Q: How does a nanobody grip a surface where acidic side chains sit among exposed hydrophobic groups, spread over strands and loops? That is the problem at this site on a DUF4325 domain-containing protein from Sphingobacteriaceae.

Target sequence: MQEQTIIKVNLSDGDKLSLYKELVQNLDKITALLVGYHFKSRGRVINVSVIESSVEFIKPLMATFMVQYTIGQFNACADVDFTEAATMEMLVDINLEKAEAVITGEYIPEREPDEF

Starting nanobody: QVQLVESGGGSVQAGGSLRLSCAASGNTSDILTMGWFRQGPGKEREGVASIRSYLGITYYTDSVKGRFTISQDNAKNTIYLQMNSLKPEDTAMYFCAGQTVLSRDKLDPELYSYWGRGTQVTVSS

A: It has to cover the greasy parts without burying charges unpaired. The structures and outcomes here all come from computation, not measurement. Numbering runs sequentially along each chain, not by an antibody scheme.

Q: What does Leu111→Val do in the binder's CDR3?

A: It is predicted to improve binding and is carried forward. Leucine rests against target Tyr107, while valine touches both Tyr107 and Pro109. Binder Val101 also meets Tyr107, and binder Asp108 pairs with target Arg111, although binder Arg104 loses a backbone hydrogen bond. The shorter side chain may let the loop settle differently.

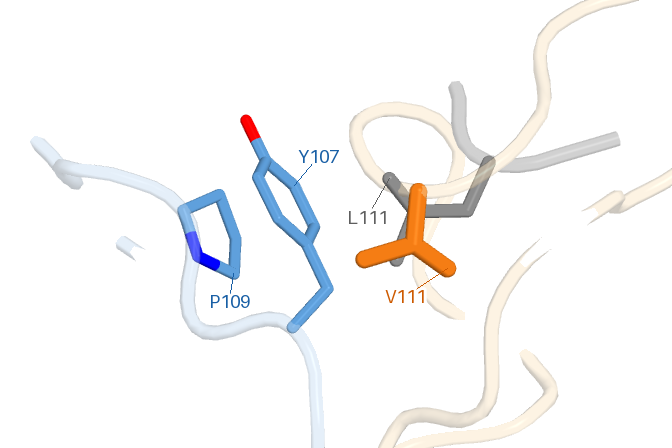
Leu111→Val beside target Tyr107 and Pro109, with the old side chain gray, the new one orange and target residues blue. Throughout, dashed lines are the polar contacts of just the one model drawn; only those that persist from model to model count as bonds in the text.

Q: And Tyr54→Leu, in CDR2?

A: Predicted affinity falls, so tyrosine stays. Both residues contact target Ile58, but the CDR3 contacts just gained disappear. Losing the broad ring may shift the whole pose.

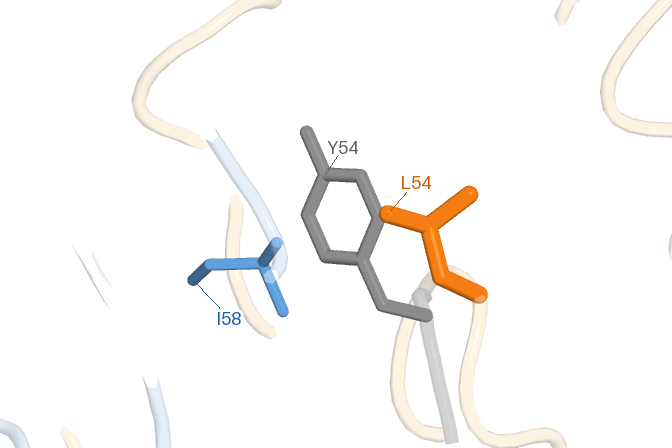
Tyr54→Leu near target Ile58, with the old binder laid onto the new pose.

Q: What about Asp105→Glu in CDR3?

A: That is a predicted loss. Aspartate grazes target Arg111, whereas the longer glutamate lies against target Pro109. New hydrogen bonds form to the backbone of target Tyr107, but apparently cannot make up for losing binder Val101's packing and Asp108's salt bridge.

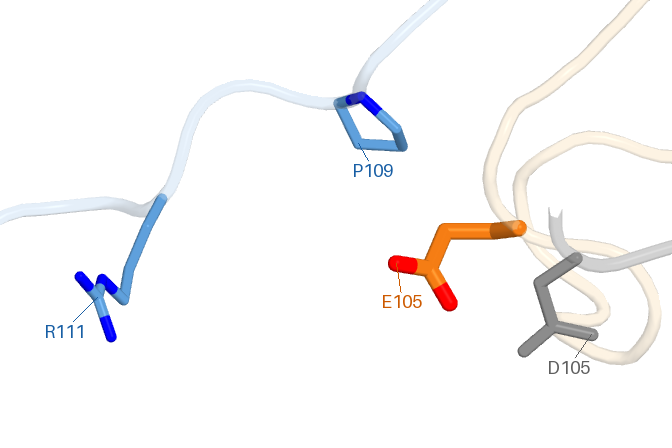
Asp105→Glu with target Pro109 and Arg111.

Q: How does Ser103→Arg fare in the same loop?

A: Predicted binding is sharply reduced. Serine only brushes target Glu106 and Tyr107, and with arginine the binder cannot be placed reliably. A long, charged side chain may not fit here, but there are no dependable contacts to confirm that.

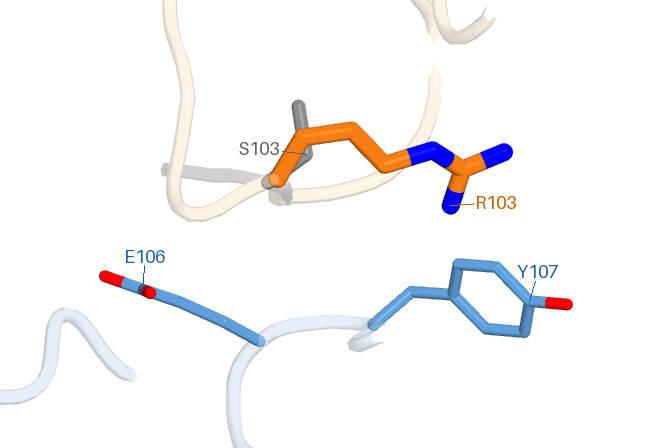
Ser103→Arg with target Glu106 and Tyr107.

Q: What happens with Arg52→Tyr in CDR2?

A: Predicted binding is about unchanged, and arginine stays. Its salt bridge to target Glu89 gives way to faint contact with Thr64 and Glu89, suggesting that this charge pair is dispensable.

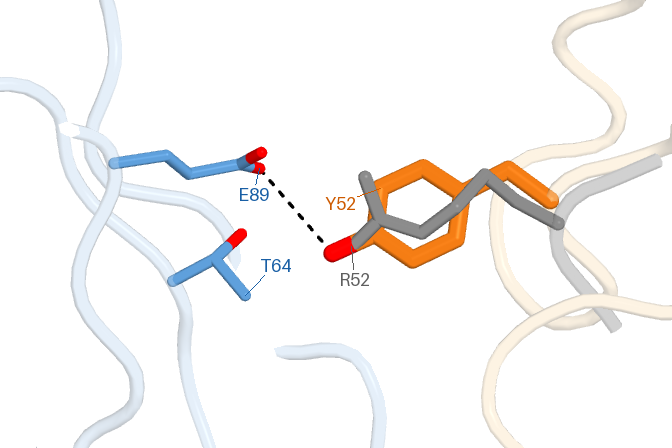
Arg52→Tyr near target Thr64 and Glu89.

Q: And Lys106→Leu in CDR3?

A: Predicted affinity holds roughly level, and the mutation is not kept. Lysine pairs with target Glu89, while leucine finds no lasting partner, and binder Asp108's salt bridge goes too. Surface charge pairs often repay little beyond the cost of shedding water, which could explain this.

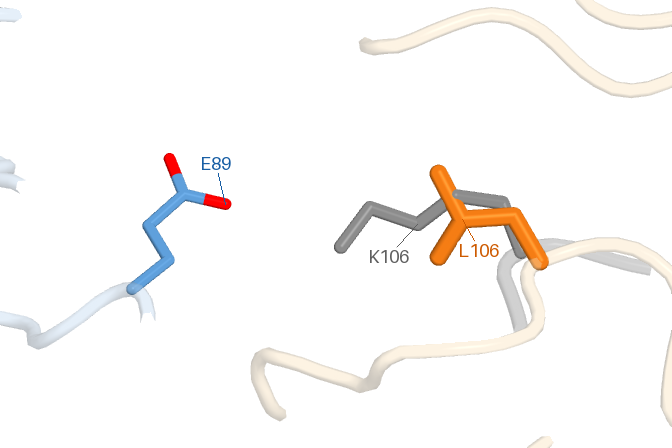
Lys106→Leu near target Glu89.

Q: What does Arg104→Leu do, also in CDR3?

A: It is predicted to impair binding severely. Arginine hydrogen-bonds to the backbone of target Thr87 and lies along target Glu106, forming a salt bridge. Leucine can make neither polar interaction and only skims the surface. Binder Lys106 picks up target Glu106, but seems a poor substitute.

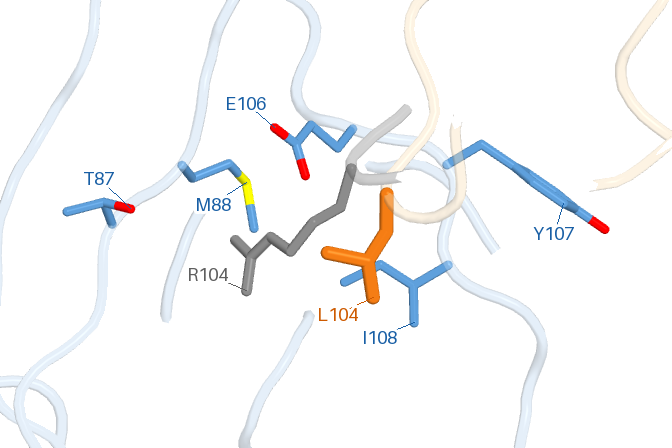
Arg104→Leu among target Thr87, Glu106, Tyr107 and Ile108.

Q: How about Val101→His in CDR3?

A: Predicted affinity rises, making this candidate the best design so far. Histidine keeps valine's contact with target Tyr107 and adds both packing and a hydrogen bond with target Gln2. Its polar ring plausibly suits a spot between an aromatic group and an amide. Binder Glu110 also settles against target Arg111.

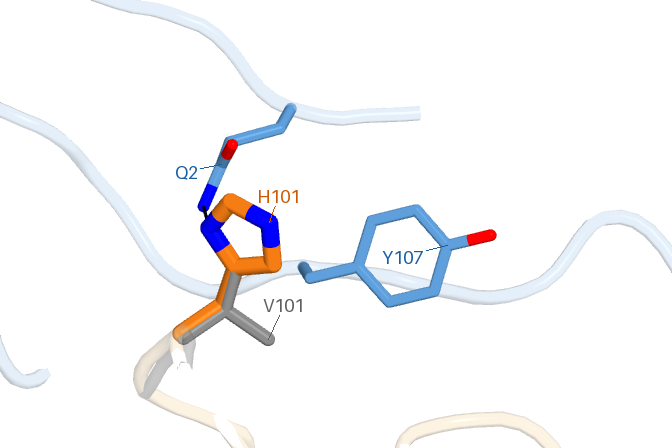
Val101→His with target Gln2 and Tyr107.

Q: Building on that, what does Val111→Tyr give?

A: A predicted loss. Tyrosine touches target Tyr107 and Pro109 just as valine does, but target Arg111 loses its salt bridge with binder Asp108 and its packing with Glu110. The extra bulk may displace that stretch of CDR3.

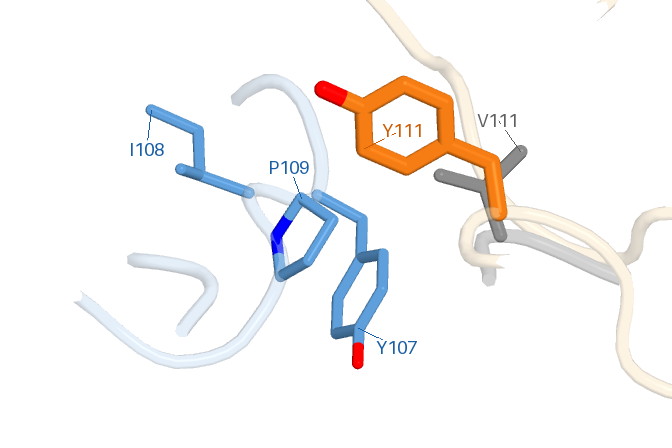
Val111→Tyr beside target Tyr107, Ile108 and Pro109.

Q: And Leu55→Arg in CDR2?

A: Predicted binding hardly moves, so leucine remains. Arginine retains the contact with target Ile58, adds salt bridges to Glu56 and Glu89, and hydrogen-bonds to Thr64. Binder Arg104 and Glu110 lose packing, however, which may cancel the benefit.

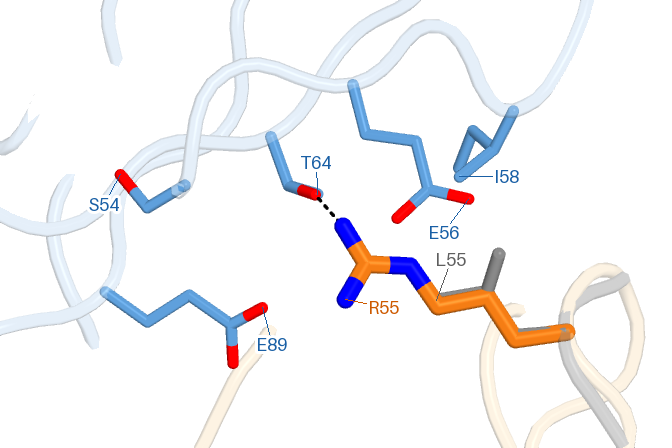
Leu55→Arg among target Glu56, Ile58, Thr64 and Glu89.

Q: What if Leu55→Arg comes with Asp30→Asn in CDR1 and Tyr112→Phe in CDR3?

A: Predicted affinity is much the same as in the best design so far, and none is adopted. Arg55 makes the same polar contacts but leaves target Ile58, and binder Arg104 again loses packing. Binder positions 30 and 112 have no consistent target contact before or after.

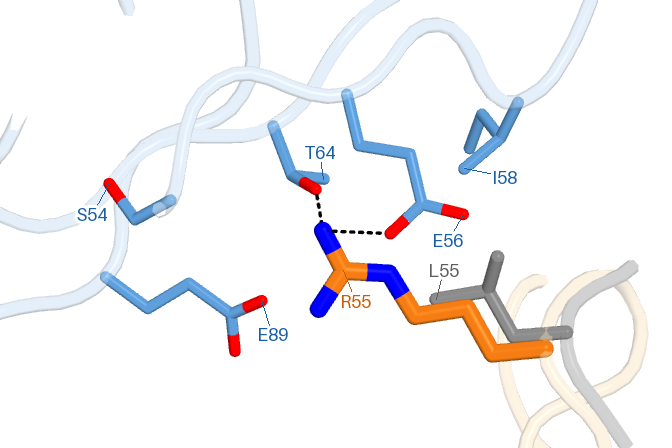
Leu55→Arg in the combined candidate, with target Glu56, Ile58, Thr64 and Glu89.

Q: What about Leu55→Ile with the CDR3 mutations Leu102→Pro and Ser103→Ala?

A: Predicted affinity decreases steeply. Ile55 lets go of target Ile58. Pro102 keeps most of leucine's contacts, including the backbone hydrogen bond to target Tyr107, but loses Thr64. Ala103, like serine, hardly touches the target, and binder His101 loses its hydrogen bond to Gln2. Proline may distort the loop, but the blame cannot be assigned to one mutation.

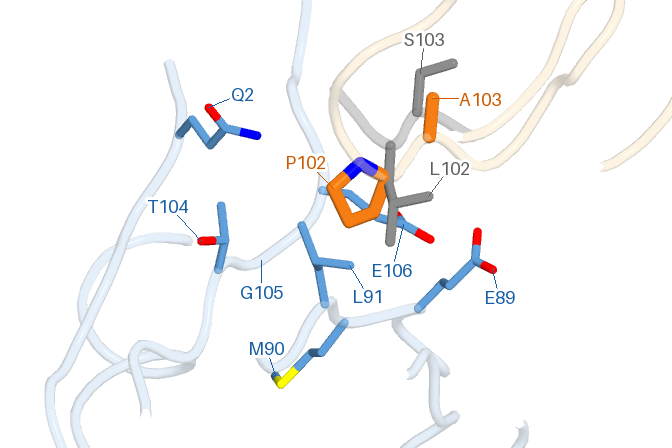
Leu102→Pro and Ser103→Ala near target Gln2, Glu89, Met90, Leu91 and Glu106.

Q: How does Asp108→Pro fare in CDR3?

A: It leaves predicted binding essentially unchanged, and aspartate stays. Proline gives up the salt bridge to target Arg111, and binder Glu110 stops packing there, so these contacts seem to matter little by themselves. Their loss probably does not fully explain the earlier setbacks.

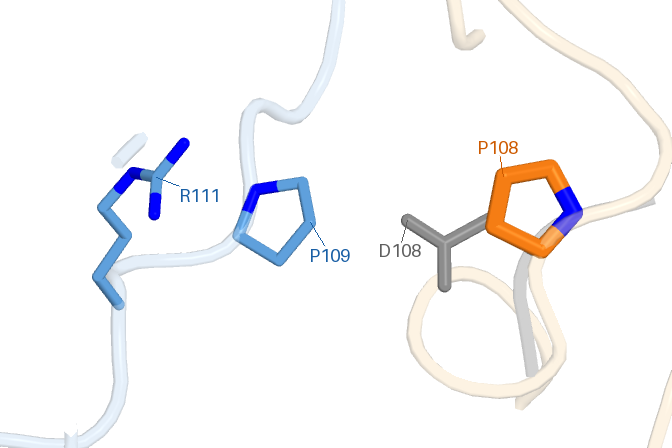
Asp108→Pro near target Pro109 and Arg111.

Q: And His101→Ile?

A: Predicted binding is reduced. Isoleucine still meets target Tyr107 but abandons Gln2, and binder Tyr54, Leu102 and Arg104 each lose some packing. Together with the valine comparison, this suggests that a hydrophobic group alone does only part of histidine's job.

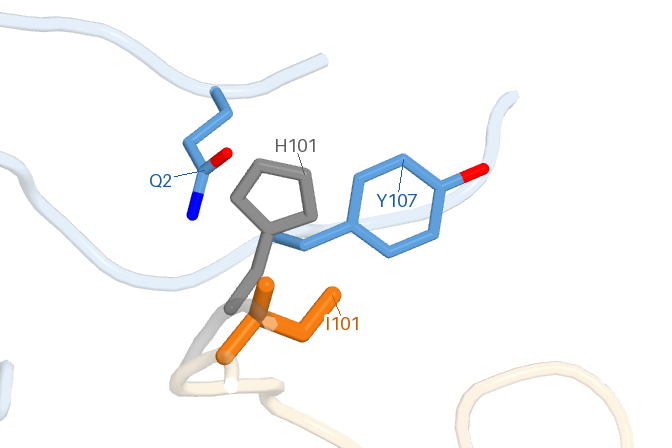
His101→Ile with target Gln2 and Tyr107.

Q: What comes of Leu102→Met, Arg104→Lys and Val111→Ile together in CDR3?

A: They are predicted to impair binding and are set aside. Lys104 and Ile111 reproduce their predecessors' contacts, while Met102 loses target Met90. Binder His101 no longer packs against target Gln2, and contacts with target Arg111 thin out. Small shape changes may add up, though their shares cannot be separated.

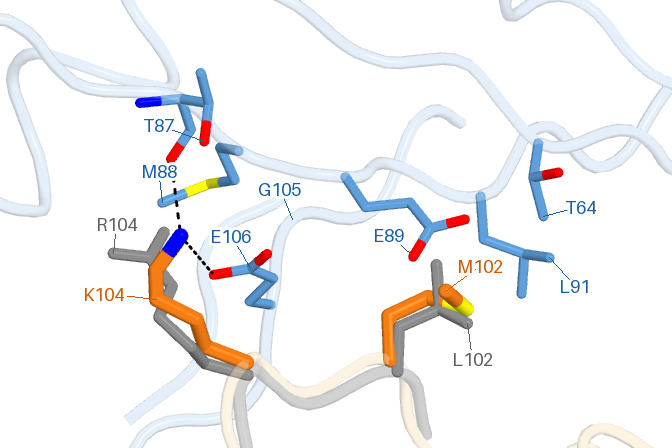
Leu102→Met and Arg104→Lys among target Thr64, Thr87, Glu89, Leu91 and Glu106.

Q: And Ser103→Ile, Lys106→Gln and Tyr112→Phe, in that same loop?

A: Predicted affinity increases, and all three are kept. Ile103 brushes target Glu106 and Tyr107 as serine does, Gln106 drops the salt bridge to target Glu89, and position 112 still has no stable contact. Binder Glu110 loses packing with target Pro109, as does Val111 with Tyr107. The contacts do not explain the gain, and no single mutation can take the credit.

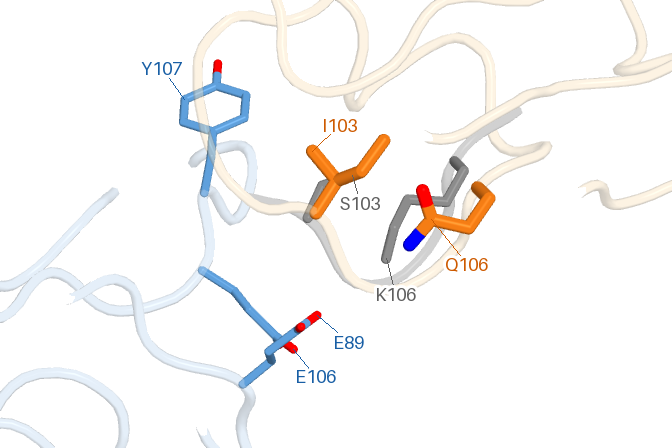
Ser103→Ile and Lys106→Gln near target Glu89, Glu106 and Tyr107.

Q: Which design comes out best overall?

A: That last candidate, carrying Val101→His, Ser103→Ile, Lys106→Gln, Leu111→Val and Tyr112→Phe. Its predicted binding is greatly improved over the start, and its interface is modelled with confidence.

Final sequence: QVQLVESGGGSVQAGGSLRLSCAASGNTSDILTMGWFRQGPGKEREGVASIRSYLGITYYTDSVKGRFTISQDNAKNTIYLQMNSLKPEDTAMYFCAGQTHLIRDQLDPEVFSYWGRGTQVTVSS

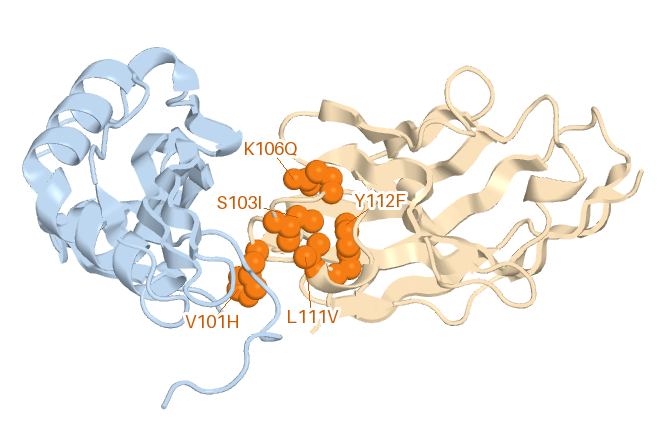
The final complex, with the target pale blue, the binder pale orange and side chains that differ from the start as orange spheres.

Q: So what does this target want from a binder?

A: The predictions favor an interface centered on CDR3. Leu102 lies across target Thr64, Glu89, Met90, Leu91 and Glu106, with a backbone hydrogen bond to Tyr107. Binder Arg104 supplies a long, positive side chain for target Glu106 and the Thr87 backbone. Binder position 101 does best with histidine's polar ring, reaching target Gln2 and Tyr107, and position 111 with a compact valine against target Pro109. Outside CDR3, the aromatic Tyr54 covers target Ile58 and Lys59, and binder Ser29 adds a hydrogen bond to Lys59.

The predictions argue against leucine at binder positions 54 or 104, arginine at 103, glutamate at 105 and bulk at 111. Replacing Leu102 looks risky, though that evidence comes only from combinations. Salt bridges from binder positions 52, 55, 106 and 108 come or go with little predicted effect, so they do not appear worth disturbing the central contacts for.